Shaping an antibody Fv against a UPF0235 protein

A lysine projects from a helix of the target, UPF0235 protein GXY50_01220 from a Syntrophomonadaceae bacterium, toward a cluster of acidic side chains on the starting antibody. Every structure and outcome here is a prediction, untested by experiment.

Target: MAVSVWQDGICLEIKVQPRSSRNKLVGNQQGIWKVKLTAPPVDGEANQALVSFLADIFGVSKQSVKILRGDTSKLKLVGIHGVSPGQAAEVLENLSGKK

Starting Fv: VH: QVQLQQSGADLVRPGASVKLSCTASGFTIGDVRLHWVKQRPEQGLEWIGRIEPADGETKYAPKFQDKATLTADTSSNTAYLQLSSLTSEDTAVYYCGRFGINSSWGQGTTLTVSS VL: DIVMTQSQKLMSTSVGDRVSITCKASQIVDNFLAWYQQKPGQSPKPLIYLASLRHTGVPDRFTGSGSGTDFTLTINNVQSDDLADYFCLQRIQFPATFGAGTKLELK

A model of the two together, with the target as the first chain:
């Protein structure tokens, strides 16, 4: 599943492409969401940019967005509190161009 | 029921400062981002800035950088907009709100700056 | 700053009509476009987020469409309760910016 239930929210598997021209949710491939970020490929900066981007998308605080696994990897598991799985799926499909 | 309750209308003199409040119920402000918006009939809606109440991080529109200060107190579940060096151009209705999926807006605070 | 242009300032309509309100961004905003309704003396009411997703409680006669730079809010079967100002908002980049609004009134 592209969006999984995790605690009181969701979790997502995300592959980050840093040093892009803009922040964008590009699509999903085999259950992995691809996210382009303008931030450089330094993991701390890319992680902060990812957290802020997802927080903006879902209208939550940065503290509600947690990198659960892959802090130093382009492939990350990210948990998000305060978002229902149904709403999250709808938002992500919208941003990826499926709607 | 989610609500953002803003402070009441205020009448102030030019040159003074004012601090407007926005208190949340039904959710914790530390879990969200809060935005402030100014509305005047001739100028429409203008985004002032946003605050992350959990850590106090702010972003401002350039025209409000030296006019507005956003703060928050998570223990009282209240966000604040302080406006300094008031002029007649600051006469407006000011809203606090959340954007995105869980968008909600306060009822607005009317500020009148008059001698 | 991204300029949001609503080319129609005032639109006259009748109950039962279909109305389309447009909003054009000066730069690509992807789907980070929202629509708000505002009635006199009230705060803005959220209608649409992410260009096309309706907020909870918004009737399905309100439809958002478009992406990139060109966006449309369509109101089918206009009701008297729909007479209001309508604003678009982009939030892809700071500062977030609003359109100047489109007022919908009865003929």
């Amino acid at each position: 599943m592209a969006v999984s239930v995790w605690q009181d929210g969701i979790c997502l598997e995300i592959k980050v492409q840093p040093r892009s021209s803009r922040n964008k949710l590009v699509g999903n491939q085999q259950g992995i969401w691809k996210v382009k970020l303008t931030a450089p490929p330094v993991d701390g900066e890319a992680n902060q940019a990812l957290v802020s981007f997802l927080a903006d998308i879902f209208g939550v605080s940065k503290q509600s967005v947690k990198i659960l696994r892959g802090d130093t990897s382009k492939l990350k598991l990210v948990g998000i509190h305060g978002v229902s799985p149904g709403q999250a799926a709808e938002v992500l499909e919208n941003l990826s161009g499926k709607k | 029921q989610v609500q953002l309750q803003q402070s009441g209308a205020d009448l102030v003199r030019p040159g003074a400062s004012v601090k407007l409040s926005c208190t949340a119920s039904g959710f914790t402000i530390g879990d969200v981002r809060l935005h402030w918006v100014k509305q005047r009939p001739e100028q429409g809606l203008e985004w002032i800035g946003r605050i992350e109440p959990a850590d106090g991080e702010t972003k401002y529109a350039p025209k409000f950088q030296d006019k507005a200060t956003l703060t928050a107190d998570t223990s009282s579940n209240t966000a604040y907009l302080q406006l300094s060096s008031l002029t007649s151009e600051d006469t407006a209705v000011y809203y606090c709100g959340r954007f995105g999926i869980n968008s909600s807006w306060g009822q607005g605070t009317t500020l009148t700056v008059s001698s | 700053d991204i300029v949001m242009t609503q080319s129609q300032k005032l639109m006259s309509t009748s109950v039962g009509d279909r109305v389309s309100i447009t909003c054009k961004a000066s730069q690509i905003v992807d789907n980070f476009l929202a629509w708000y309704q505002q009635k006199p003396g009230q705060s803005p009411k959220p209608l649409i987020y992410l260009a096309s997703l309706r907020h909870t409680g918004v009737p399905d006669r309100f439809t958002g469409s478009g992406s990139g730079t060109d966006f449309t809010l369509t109101i089918n079967n206009v009701q008297s309760d729909d007479l209001a100002d309508y604003f678009c908002l982009q939030r892809i980049q700071f500062p977030a910016t609003f359109g100047a609004g489109t007022k919908l009134e009865l003929k």

That lysine is K62. Binder residues carry the prefix VH or VL and are numbered sequentially along each chain, while bare residues are the target's. Each variant is compared with the parent, the best design so far, and only beneficial swaps are carried forward.

What happens with VH I101->G and VL N31->D? The CDR-H3 isoleucine packs against F58, Q87 and V91, and the CDR-L1 asparagine hydrogen-bonds to N94.

Result: The pair is predicted to be strongly deleterious, and no reliable complex emerges. Glycine removes a hydrophobic contact and aspartate cannot donate the amide's hydrogen bonds, so either could be responsible.

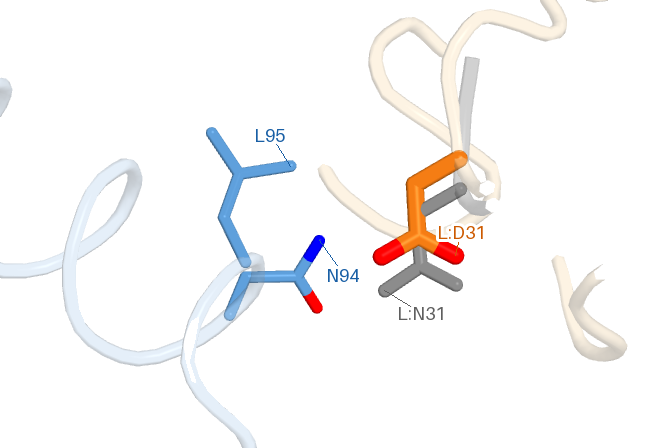
VL N31->D beside N94 and L95, with the old side chain gray, the new one orange and target residues blue. Here and below, any dashes link polar atoms that lie close in one sampled model; the text goes by what most predictions agree on, which may be fewer bonds.

How do VH N102->S, VL N31->G and VL L53->I fare? The first grazes G82, the second bonds to N94, and the third, in CDR-L2, lies against E90, V91 and N94.

Result: They are predicted to be deleterious. The isoleucine keeps the same neighbours, but serine and glycine make no lasting contact, and VL L50 loses its backbone bond to N94. A weaker hold on N94 may explain the decline.

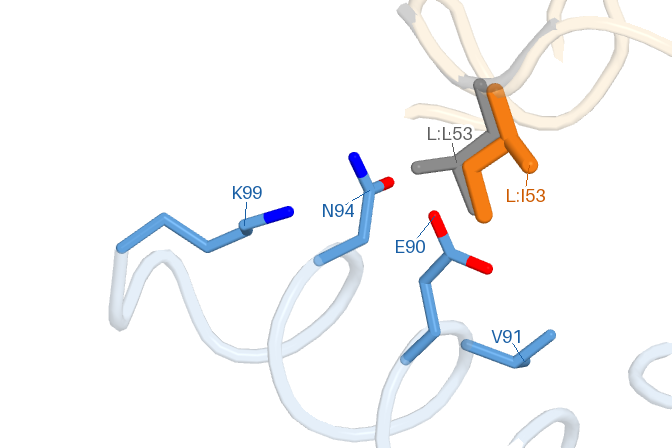
VL L53->I with E90, V91 and N94.

What follows from VH R33->D, VH R50->A and VL L50->W? Both arginines form salt bridges with D56, and VH R33 also bonds to S52. The leucine touches V91 and bonds to N94 through its backbone.

Result: A strongly deleterious effect is predicted, with no dependable binding geometry. An acid replacing two bases near D56 probably brings repulsion, and tryptophan may crowd the helix.

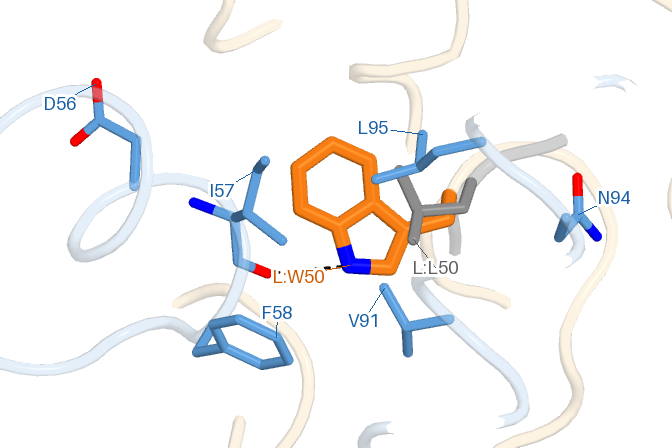
VL L50->W among I57, V91, N94 and L95.

What about VH R33->Q, VH N102->F and VL N31->Q? The old residues engage S52 and D56, brush G82, and bond to N94, respectively.

Result: This combination is predicted to be beneficial and becomes the parent. VH Q33 hydrogen-bonds to D56 and the V60 backbone, VH F102 rests on Q87, and VL Q31 reaches L95 while bonding to the N94 backbone. The salt bridges to D56 disappear, and VH E52 takes over from VH D55 in pairing with K62. Closer fit seems to outweigh the lost charge pairs, though no swap is isolated.

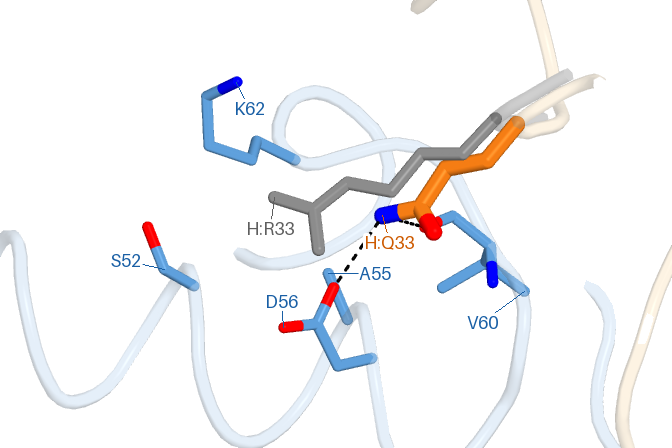
VH R33->Q with S52, D56, V60 and K62.

Where do VH D55->T, VH F102->I and VL I92->V lead? The aspartate now only skims K62, the phenylalanine lies on Q87, and the CDR-L3 isoleucine has no regular partner.

Result: The variant is predicted to be strongly deleterious. VH I102 fails to hold Q87, and both the VH Q33 bond to V60 and the VH E52 salt bridge vanish. Losing the ring may unsettle the neighbouring loops.

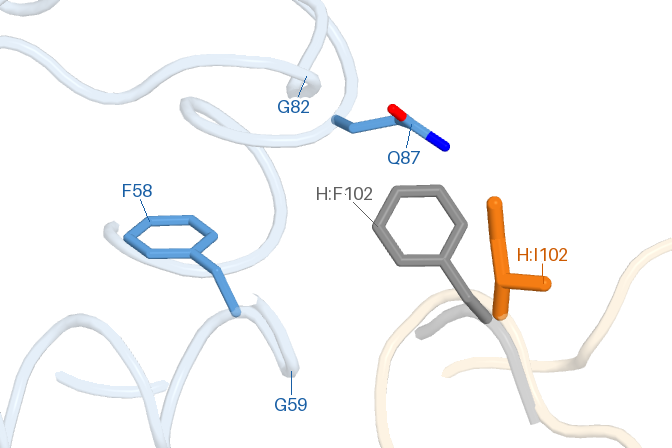
VH F102->I near F58, G82 and Q87.

What do VH F102->M and VL L50->T do? The phenylalanine covers Q87, while the leucine meets V91 and bonds to N94.

Result: The prediction is deleterious. Threonine adds a bond to N94 and touches L95 instead of V91, while methionine finds no stable contact. A flexible chain may be a poor substitute for a flat ring.

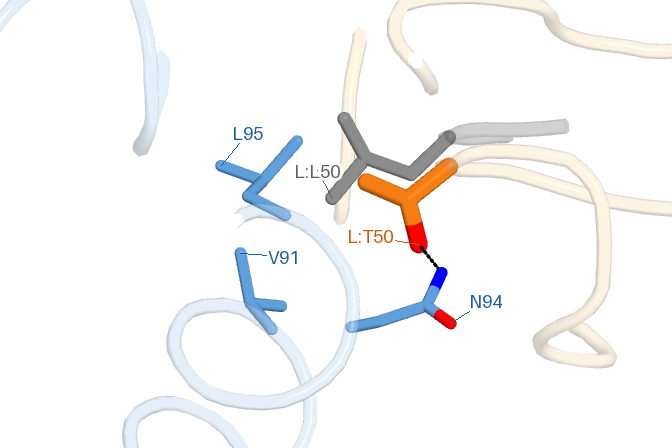
VL L50->T with V91, N94 and L95.

How does the interface respond to VH E52->D and VL L50->R? The CDR-H2 glutamate packs on K62, pairs with its charge and bonds to its backbone. The leucine sits against V91.

Result: These swaps are predicted to be strongly deleterious, leaving the complex without a trustworthy model. Aspartate may be too short for all three jobs, and arginine brings charge to a largely nonpolar patch.

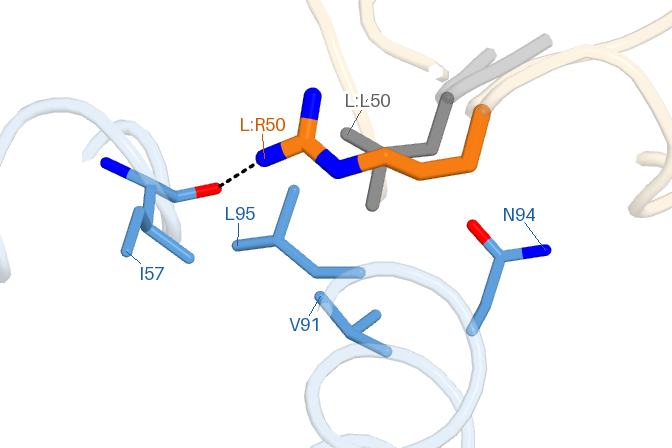
VL L50->R facing I57, V91, N94 and L95.

What comes of VH I101->E and VL I28->N? The first isoleucine packs against F58 and Q87, and the second just brushes R22.

Result: Together they are predicted to be strongly deleterious. Glutamate bonds to Q87 but gives up F58, and VH F102 loses Q87. Since VL N28 remains peripheral, the likelier cause is charge where a hydrophobic side chain belongs.

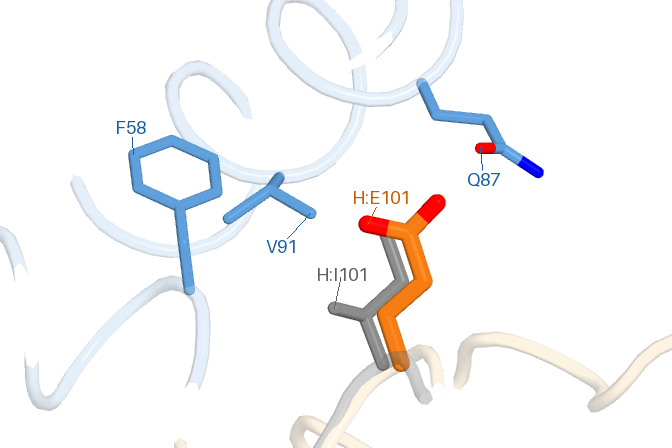
VH I101->E with F58, Q87 and V91.

What is the effect of VH G30->T, VH L34->M and VL R91->T? The glycine grazes S61, the leucine makes no consistent target contact, and the CDR-L3 arginine bonds to the backbones of D56 and I57.

Result: The set is predicted to be neutral, so the parent stays. VH T30 makes a backbone bond to S61, while VH M34 and VL T91 have no steady partners. The arginine's bonds appear dispensable, unless the other swaps offset their loss.

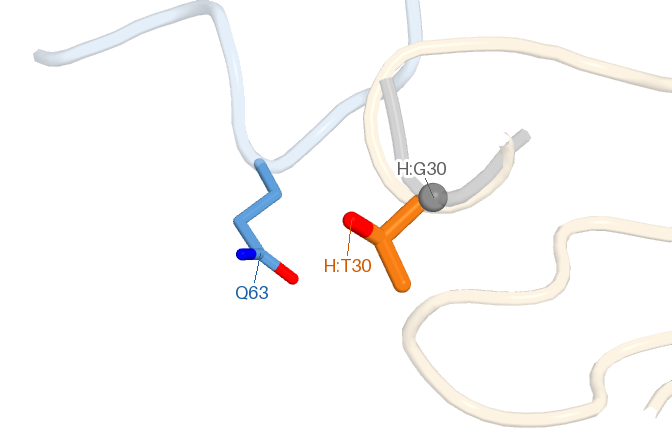
VH G30->T beside Q63.

How do VH E57->D and VL F32->Y compare with the parent? The glutamate forms a salt bridge with K62, and the phenylalanine packs on I57 and L95.

Result: Both swaps enter the parent, as the pair is predicted to be beneficial. The new residues keep the same partners, so the contacts do not explain the gain.

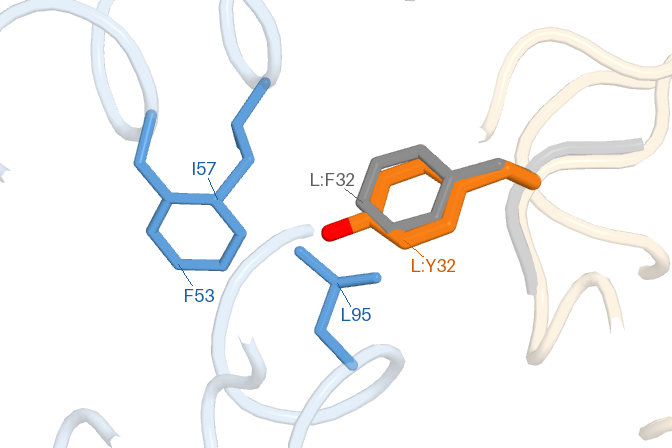
VL F32->Y with F53, I57 and L95.

What happens with VH D31->I and VH Q33->F in CDR-H1? The aspartate shares a backbone bond with S61, and the glutamine bonds to D56 and V60.

Result: The outcome is predicted to be strongly deleterious, with no credible docked structure. Phenylalanine cannot replace the amide's bonds, and branched isoleucine may hinder the backbone's approach.

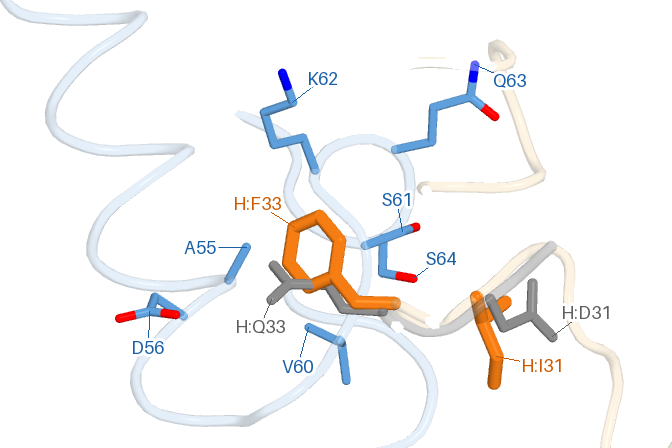
VH D31->I and VH Q33->F along D56, V60, S61 and S64.

And VH E52->S with VL L53->I? The glutamate packs on S61 and holds K62 in several ways, while the leucine touches E90 and N94.

Result: This variant is predicted to be strongly deleterious. Isoleucine keeps the leucine's partners, but serine falls out of contact, and links to V60 and I57 disappear elsewhere. The lost grip on K62 is the likelier cause.

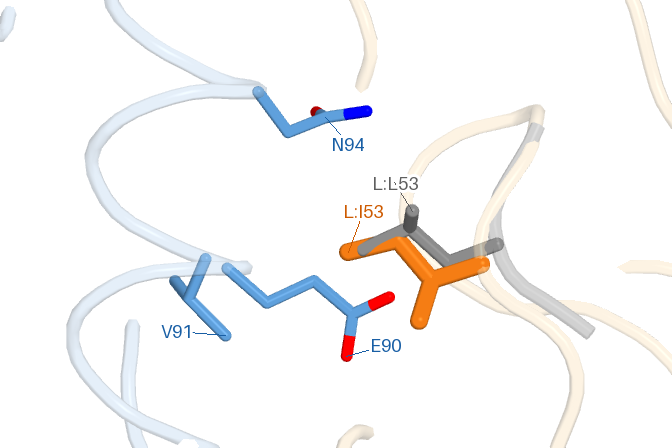
VL L53->I against E90, V91 and N94.

What do VH D31->G and VL R91->S bring? The aspartate meets S61 through its backbone, and the arginine bonds to the main chain of D56 and I57.

Result: A beneficial effect is predicted, making this the parent. VH G31 keeps the S61 bond and adds one to S64, VH Q33 gains packing and a backbone bond with G59, and VL S91 makes no sustained contact. Trimming these side chains may let CDR-H1 settle closer.

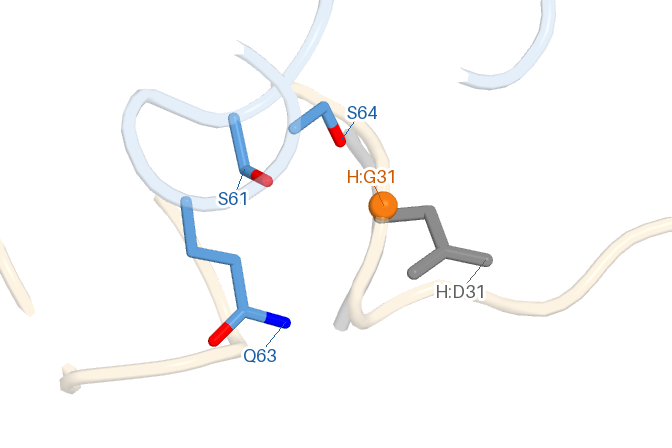
VH D31->G with S61, Q63 and S64.

How do VH G31->M and VH V32->F perform? The glycine bonds to S61 and S64, and the valine lightly touches G59, V60 and S61.

Result: They are predicted to be neutral and are not kept. Methionine preserves both backbone bonds and reaches H81, while phenylalanine packs on V60. Glycine is apparently not essential, and the extra packing yields no clear gain.

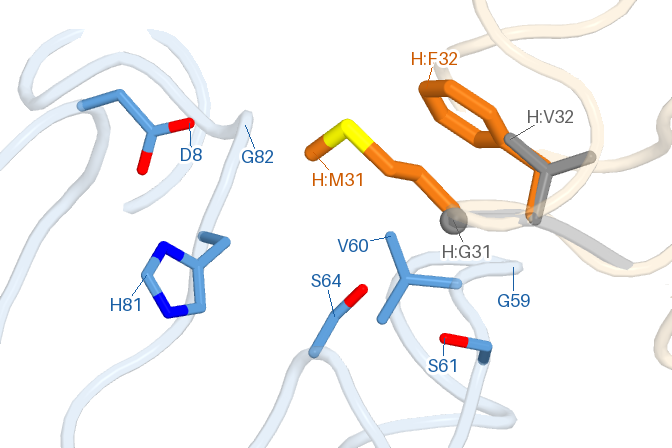
VH G31->M and VH V32->F near V60, S61, S64 and H81.

What about restoring the starting residues with VH Q33->R and VH F102->N? The glutamine engages D56, G59 and V60, and the ring packs on V83 and Q87.

Result: The reversal is predicted to be deleterious. Arginine regains the D56 salt bridge but loses G59 and V60 and sits near the like-charged K62. Asparagine bonds only to the G82 backbone. Both changes plausibly loosen the fit.

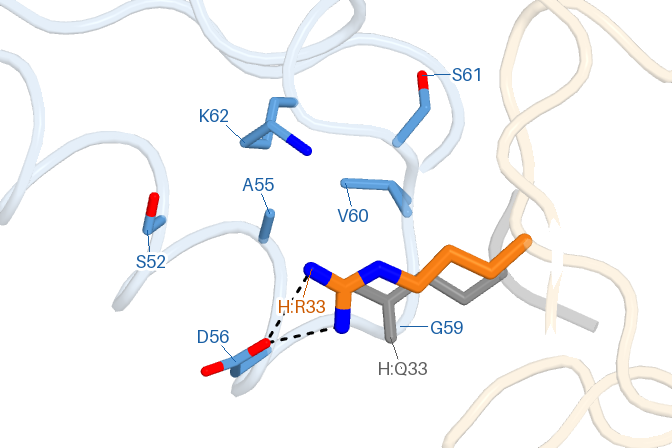
VH Q33->R with D56, G59, V60 and K62.

The best design is therefore the variant that introduces VH G31 and VL S91. It also carries VH Q33, VH D57, VH F102, VL Q31 and VL Y32, and its confidently modelled interface is predicted to be far better than the starting one.

Final Fv: VH: QVQLQQSGADLVRPGASVKLSCTASGFTIGGVQLHWVKQRPEQGLEWIGRIEPADGDTKYAPKFQDKATLTADTSSNTAYLQLSSLTSEDTAVYYCGRFGIFSSWGQGTTLTVSS VL: DIVMTQSQKLMSTSVGDRVSITCKASQIVDQYLAWYQQKPGQSPKPLIYLASLRHTGVPDRFTGSGSGTDFTLTINNVQSDDLADYFCLQSIQFPATFGAGTKLELK

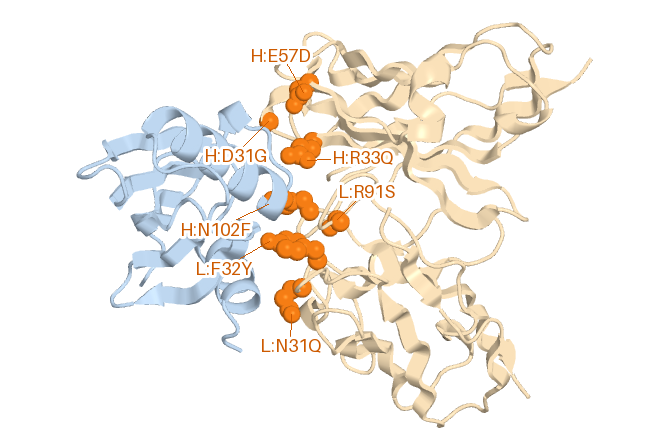
The final complex, with the target pale blue, the binder pale orange and side chains that differ from the start as orange spheres.

Although every swap is tested in company, the predictions favor a consistent pattern. Around K62, they favor acids, with a long glutamate at VH 52 and aspartate at VH 57. Along G59 to S64, they favor CDR-H1 backbone bonds and a neutral amide at VH 33 that also reaches D56. The patch around V83, Q87 and V91 suits isoleucine at VH 101 and an aromatic ring at VH 102. From E90 to L95, the preferred partners are leucines at VL 50 and VL 53, glutamine at VL 31, and tyrosine at VL 32, which also covers I57. VL 91 can be small.

The predictions argue against charge at VH 101 or VL 50, a charged or aromatic residue at VH 33, shortening VH E52, and removing the ring at VH 102.